# Sequence edits in a minibinder designed against a nuclear transport factor 2 family protein

Target, a nuclear transport factor 2 family protein from Gammaproteobacteria: MISWRAALIAERESNPSRKLPFSEVEVTQDQAIALWKQEEQFWLRSADFYESNLAPGSLMVLPKPVGIMDREATIDSIRSGSRWKNVSFSAKHCVIPTPEMAALAYRVHADRGSSGTSYIAQCSSTYVRSNGQWLLVMHHQTPAGQGTEARA

Starting binder: MRFSEEEREKYIEVIERLLDAYEKGNEAVYDEIDPKDAFNAMQALEEIAEERLEESGGKDEKLKEFLAADGLPYNFEGYADKFAEVLKEIKQ

Computed backbone of the complex, before any changes:
């Protein structure tokens, strides 16, 4: 289902202007690779990484009952907690509609090194490019698969 | 240890509020709780559970099941019964 939207976006990215050389396509691919690496680092790295790579005014939209956390609350909470040990992304989509804005959408599998079931969620992240650096503006998680356990 | 005893006492109360709200289907209570407190309370319960499991010599099966659920801080409602069981145990 979502693959047709990704194909449409990718086709427009590959043909945004017939005047532009293949070097613009290569820069976009390099930016996408960098963005996926940055996204992975947000799952794995400490609060110092967040402090350096979250945009001013950034928001985390986390599953209820947590809800929406601002930049300061996010950094404080990451500093107080442990981090994911392993993460992998599937169903990956990256759009770069302007040189200064990017959005990622993906499914995550993450674990803390336990033998238990991985955390699975559908996620999105929006980035802004500032002084040559991608800064995370908004991240959203919707858990999948964990809601099947019985209630009382 | 990441949370002081005073913080742990606060966060146990937060978990109790979250569980009561969940059991009653009263999501308006979620909006009254600071997001940072809700997040940290789940992490604090994990920390306490880790300590209790270690004290049991790794033999407390309910704590092992709780800690094996990697999505705990991010899927409270999917694991609400496990939070309730752990809370009951740590308050003994």
């Amino acid at each position: 289902m979502i693959s047709w939207r990704a194909a449409l976006i990718a086709e427009r990215e590959s043909n945004p202007s017939r005047k532009l050389p293949f070097s613009e396509v290569e820069v976009t691919q390099d930016q996408a690779i960098a963005l996926w690496k940055q996204e992975e680092q947000f799952w794995l790295r400490s609060a110092d990484f967040y402090e350096s790579n979250l945009a001013p005014g950034s928001l985390m939209v986390l599953p209820k009952p947590v809800g929406i956390m601002d930049r300061e609350a996010t950094i404080d909470s990451i500093r107080s907690g442990s981090r994911w040990k392993n993460v992998s992304f599937s169903a990956k989509h990256c759009v770069i509609p302007t040189p200064e804005m990017a959005a990622l959408a993906y499914r995550v599998h993450a674990d803390r090194g336990s033998s238990g079931t991985s955390y699975i969620a559908q996620c999105s992240s929006t980035y802004v490019r500032s002084n040559g650096q991608w800064l995370l503006v908004m991240h959203h998680q919707t858990p999948a698969g964990q809601g099947t356990e019985a209630r009382a | 240890m990441r949370f002081s005893e005073e913080e742990r006492e606060k966060y146990i109360e937060v978990i109790e509020r979250l569980l009561d709200a969940y059991e009653k289907g009263n999501e308006a209570v979620y909006d009254e709780i600071d997001p940072k407190d809700a997040f940290n309370a789940m992490q604090a319960l994990e920390e306490i559970a880790e300590e209790r499991l270690e004290e049991s010599g790794g033999k407390d099966e309910k704590l092992k099941e709780f800690l094996a659920a990697d999505g705990l801080p991010y899927n409270f409602e999917g694991y609400a019964d496990k939070f309730a069981e752990v809370l009951k145990e740590i308050k003994q």

All structures were modeled, and every effect on binding is a prediction rather than a measurement.

Variant 1. The edit p.Pro35Ile replaced a proline in binder helix 3 that rested against target Val66 and Ile68. The calculation strongly disfavored it. No reliable binding mode emerged, so new contacts could not be assigned. Isoleucine is also nonpolar, which suggests that the compact shape or backbone rigidity of proline mattered.

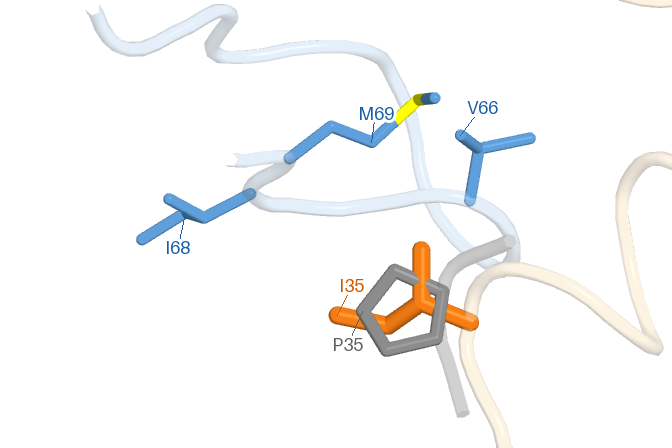
Binder edit p.Pro35Ile near target Val66, Ile68 and Met69, with the old side chain gray, the new one orange and target residues blue. Each close-up shows one of several predicted models, with close polar atoms joined by dashes; the text follows the consensus of the predictions, so the two can differ.

Variant 2. This variant combined p.Lys36Tyr, p.Gly71Pro and p.Tyr74Trp. Binder Lys36, in helix 3, had touched target Ala73 and formed a salt bridge with Asp76. In a binder loop, Gly71 had grazed target Tyr119, while Tyr74 lay against Trp84 and Tyr119. The combination was strongly disfavored and could not be placed reliably on the target. Lost charge, a stiffer loop or a larger ring could each have been responsible.

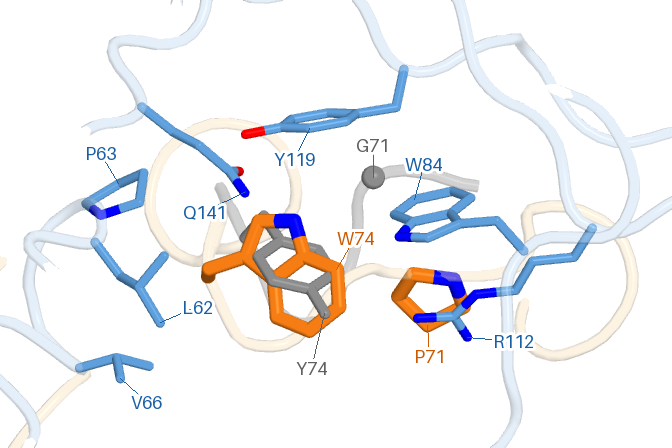
Edits p.Tyr74Trp and p.Gly71Pro, with target residues including Trp84, Arg112 and Tyr119.

Variant 3. The edit p.Phe3Tyr added a hydroxyl to a ring in the binder's N-terminal loop that contacted target Ser80. Favored by the calculation, it entered the parent sequence. Tyr3 kept that contact, while binder Tyr22 stopped packing against target Arg151 and binder Asp70 approached the like-charged target Asp111. These contacts did not explain the gain.

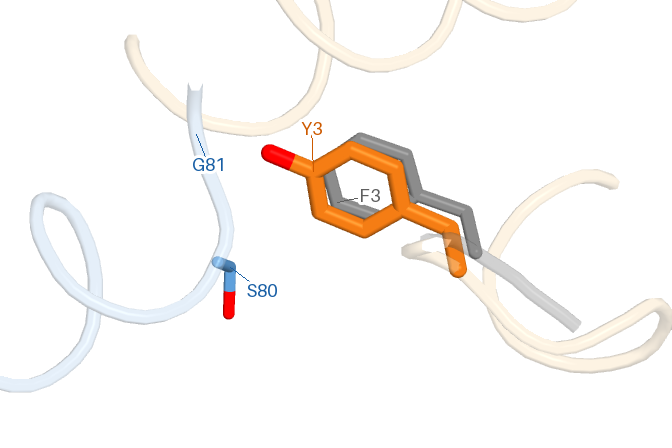
Edit p.Phe3Tyr beside target Ser80 and Gly81.

Variant 4. The edits were p.Gln43Met in helix 3 and p.Tyr79Asn in helix 5. Binder Gln43 had only brushed target Gly81, Ser82 and Arg112, and Tyr79 had grazed target Thr117. The calculation favored the pair, and both were carried forward. Met43 settled against Gly81 and Ser82, whereas Asn79 made no lasting contact. Binder Gly71 gained a backbone hydrogen bond with target Ser118, binder Pro73 met target Trp84, and binder Asp70 left target Asp111 and Ser114. Closer packing by the flexible methionine or relief of charge repulsion may have helped, but neither edit was tested alone.

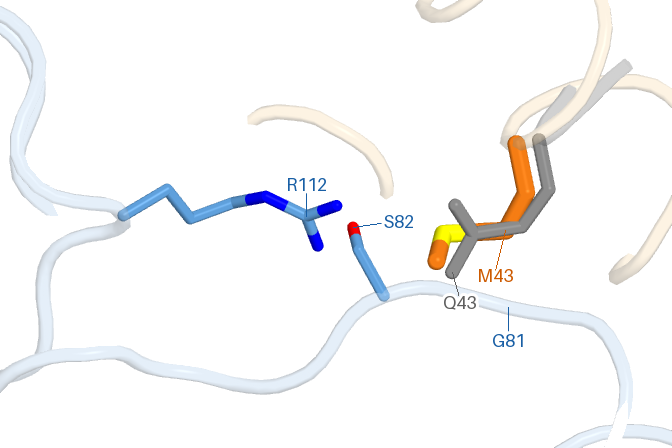
Edit p.Gln43Met with target Gly81, Ser82 and Arg112.

Variant 5. Here p.Arg2Asn, p.Tyr30Ile and p.Phe76Tyr were made together. Binder Arg2 had lain along target Ser80, Gly81 and Ser82. Tyr30 (helix 2) had covered target Lys64 and Pro65, and Phe76 (helix 5) had met Pro65. This set was strongly disfavored. Tyr76 touched both Lys64 and Pro65, but Asn2 only skimmed Ser82, Ile30 lost its hold, and the salt bridge from binder Glu27 to Lys64 disappeared. The shorter side chains probably lacked the necessary reach.

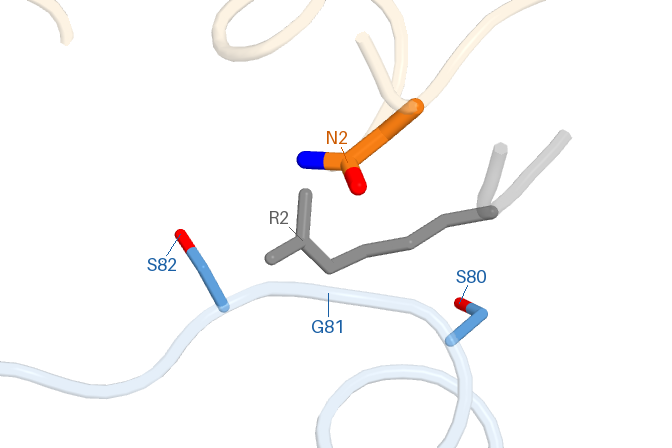
Edit p.Arg2Asn near target Ser80, Gly81 and Ser82.

Variant 6. The edits were p.Pro35Asn, p.Phe39Tyr and p.Tyr74Phe. Binder Pro35 had touched target Val66 and Ile68; Phe39, in helix 3, sat among target Leu62, Val66, Met69 and Ser77; and Tyr74 met target Pro63, Trp84 and Tyr119. The calculation disfavored the variant. The binder shifted, with Asn35 touching Met69 and hydrogen-bonding to the Val66 backbone. Tyr39 kept the same neighbors, and Phe74 met Leu62 and Tyr119 but left Pro63 and Trp84. Polar groups may have suited the largely nonpolar patch around Val66 poorly, although no edit was isolated.

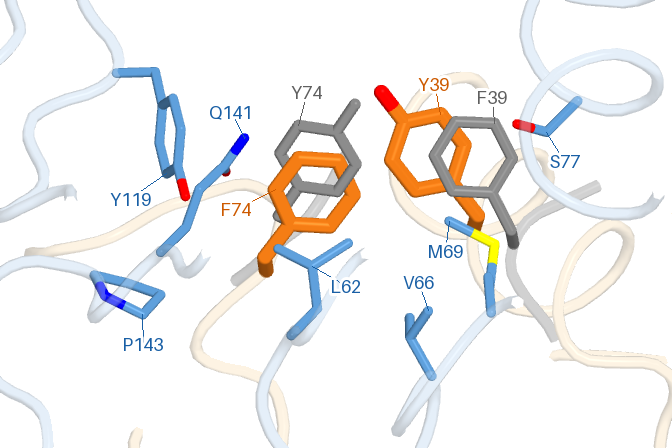
Edits p.Phe39Tyr and p.Tyr74Phe, with target residues including Leu62, Val66, Met69 and Tyr119.

Variant 7. The reversion p.Met43Gln accompanied p.Arg52Leu (helix 3) and p.Leu67Pro (helix 4). Binder Met43 had rested on target Gly81 and Ser82, Arg52 had no persistent partner, and Leu67 grazed target Thr117. Together, the edits were disfavored. Gln43 made only glancing contacts, Leu52 and Pro67 made no stable ones, and the Gly71 and Pro73 contacts gained in variant 4 vanished. This was consistent with a role for methionine, though proline could also have disturbed helix 4.

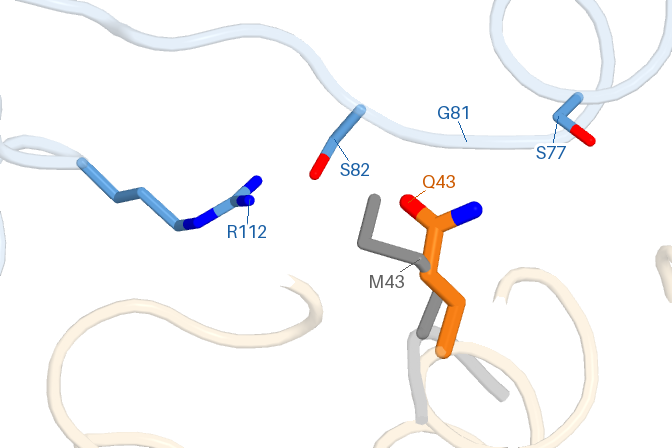
Edit p.Met43Gln with target Ser77, Gly81, Ser82 and Arg112.

Variant 8. The edit p.Leu67Phe enlarged the helix 4 residue that grazed target Thr117. The calculation was essentially indifferent, and the parent sequence was kept. Phe67 only skimmed target Ser115, Gly116 and Thr117, and binder Pro73 left target Trp84. This peripheral site apparently accommodated a ring without offering it much to grip.

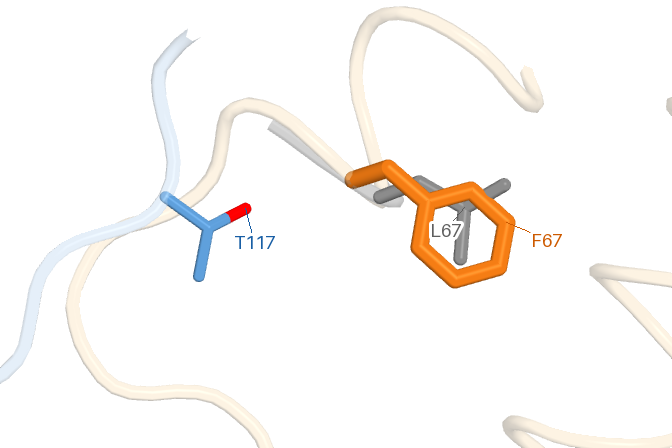
Edit p.Leu67Phe near target Thr117.

Variant 9. This variant carried p.Glu55Lys, p.Leu72Ala and p.Gly78Ala. Binder Glu55 (helix 3) and Gly78 (helix 5) had no regular target contact, and Leu72, in the loop, lightly touched target Trp84 and Arg112. The set was favored by the calculation and became the parent sequence. Lys55 and Ala78 stayed out of the interface, but the Ala72 backbone hydrogen-bonded to Arg112. Binder Tyr74 additionally reached target Leu62 and Gln141, while the Gly71 bond to target Ser118 was lost. A smaller residue at 72 may have let the loop reseat, and alanine may have steadied helix 5; their contributions were not separable.

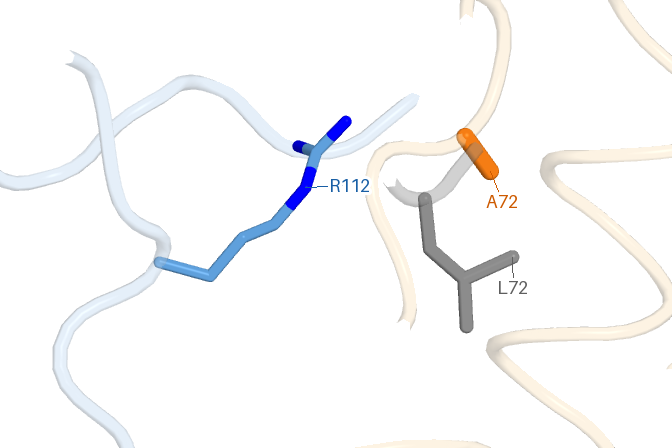
Edit p.Leu72Ala beside target Arg112.

Variant 10. The edit p.Leu67Ala shortened the helix 4 leucine, which now brushed target Ser114. It was disfavored. Ala67 had no lasting target contact, and although binder Asp70 gained contacts with target Asp111 and Arg112, Ala72 lost its hydrogen bond and Tyr74 left target Leu62 and Pro63. Since phenylalanine had been tolerated, bulk here probably helped position the adjoining loop.

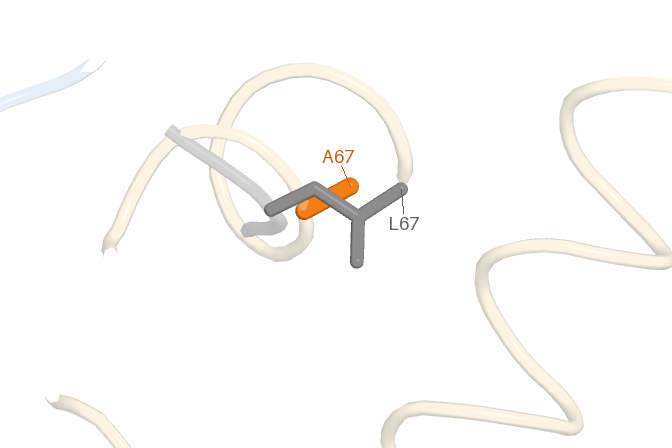
Edit p.Leu67Ala, with no target residue near enough to be drawn.

Variant 11. With p.Tyr74Gly, the binder loop gave up a ring that contacted target Leu62, Pro63, Trp84, Tyr119 and Gln141. The calculation disfavored the edit. Gly74 merely skirted Pro63, Tyr119 and Pro143, and binder Ala72 exchanged its bond to target Arg112 for contact with Trp84. Glycine presumably left this partly aromatic site unfilled and loosened the loop.

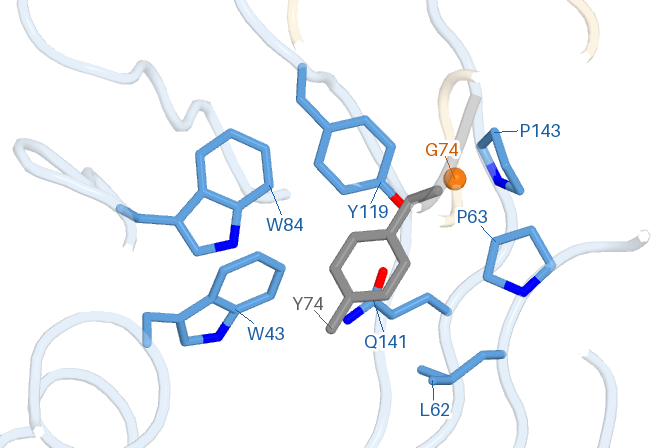
Edit p.Tyr74Gly, with target residues including Leu62, Pro63, Trp84, Tyr119 and Gln141.

Variant 12. The edit p.Leu18Tyr altered a helix 1 residue lying against target Pro65. It proved strongly disfavored in the calculation. Tyr18 still met Pro65, but the binder moved: its Arg2 and Tyr3 lost contact with target Ser80, while its Glu46 gained a hydrogen bond to target Thr117. The larger ring probably could not fit without displacing the binder.

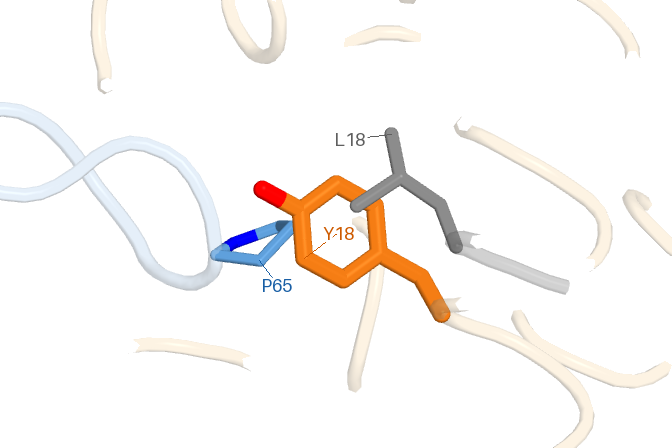
Edit p.Leu18Tyr next to target Pro65.

Variant 13. The edits were p.Pro35Ser, p.Leu67Ala and p.Ala68Leu. Binder Pro35 had rested on target Val66 and Ile68; in helix 4, Leu67 brushed target Ser114 and the Ala68 backbone hydrogen-bonded to target Thr117. The calculation disfavored this combination. Ser35 bonded to the backbone of Val66 and Ile68, Ala67 lost contact, and Leu68 leaned on Ser114 without the Thr117 bond. The Ala72 hydrogen bond was again lost, so p.Leu67Ala, already disfavored alone, might have accounted for the outcome.

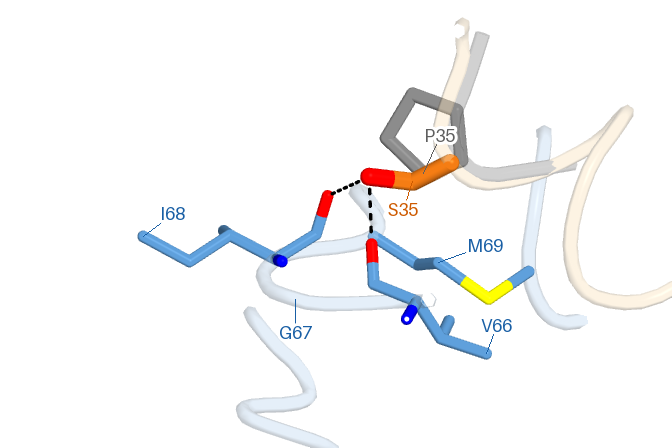
Edit p.Pro35Ser with target Val66, Gly67, Ile68 and Met69.

Variant 14. This variant joined p.Tyr3His, p.Glu46Arg and p.Asp70Thr. Binder Tyr3 had contacted target Ser80, Glu46 (helix 3) formed a salt bridge with target Arg112, and Asp70, in the loop, grazed target Thr117. These edits were disfavored. The binder shifted, His3 only brushed Ser80, Thr70 made no persistent contact, and Arg46 lay close to Arg112. Turning attraction into repulsion was a plausible cause, though it was not isolated.

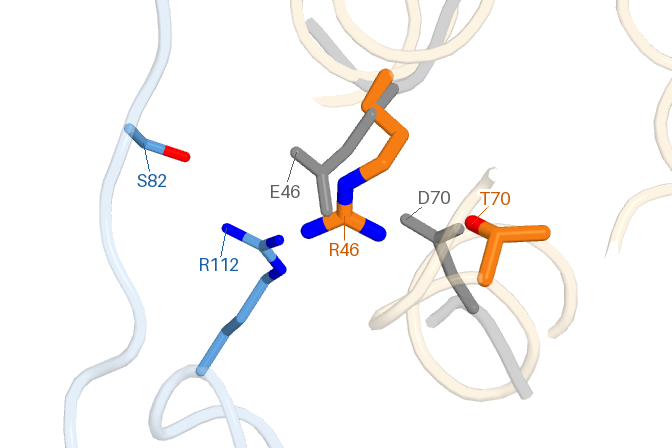
Edits p.Asp70Thr and p.Glu46Arg with target Ser82 and Arg112.

Variant 15. The edit p.Lys36Thr replaced the helix 3 lysine that touched target Ala73 and paired with Asp76. The calculation strongly disfavored it. Thr36 only skimmed target Met69, Ala73 and Ser77, and the salt bridge was gone. A long, positively charged side chain appeared important, in keeping with variant 2, which also removed it.

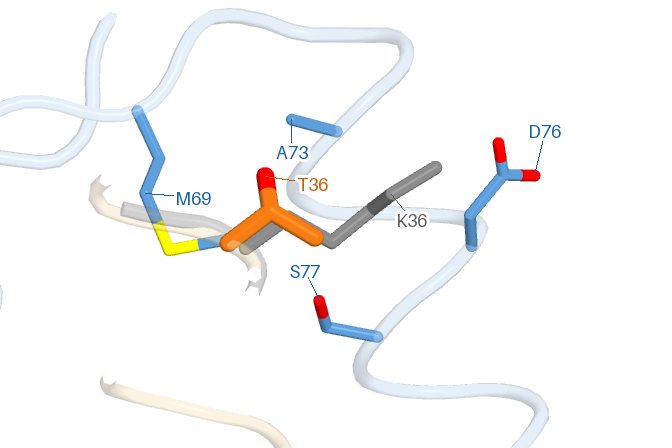
Edit p.Lys36Thr with target Met69, Ala73, Asp76 and Ser77.

The best design was variant 9, which the calculation strongly favored over the starting binder and modeled with a confident interface. It carried p.Phe3Tyr, p.Gln43Met, p.Glu55Lys, p.Leu72Ala, p.Gly78Ala and p.Tyr79Asn.

Final binder: MRYSEEEREKYIEVIERLLDAYEKGNEAVYDEIDPKDAFNAMMALEEIAEERLEKSGGKDEKLKEFLAADGAPYNFEANADKFAEVLKEIKQ

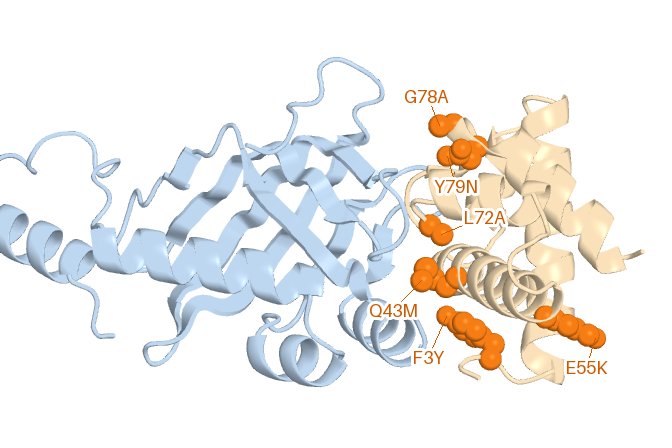
The final complex, with the target pale blue, the binder pale orange and side chains differing from the start shown as orange spheres.

Overall, the predictions favored close-fitting, largely nonpolar side chains around target Leu62 to Met69: binder Leu18, Tyr30, Pro35, Phe39 and Phe76. They favored keeping Tyr74 against target Trp84 and Tyr119, and Arg2, Tyr3 and Met43 along target Ser80 to Ser82. Complementary charges completed the modeled interface, with binder Lys36 facing target Asp76, Glu46 facing Arg112, and Glu27 and Glu77 facing Lys64. The preferred design also had bulk at binder position 67 and alanines at 68 and 72, whose backbones bonded to target Thr117 and Arg112.

Single edits gave the clearest predictions of what to avoid: tyrosine at 18, isoleucine at 35, threonine at 36, alanine at 67 and glycine at 74. Combined edits also argued, less directly, against shortening residues 2 and 30 or placing a positive charge beside target Arg112.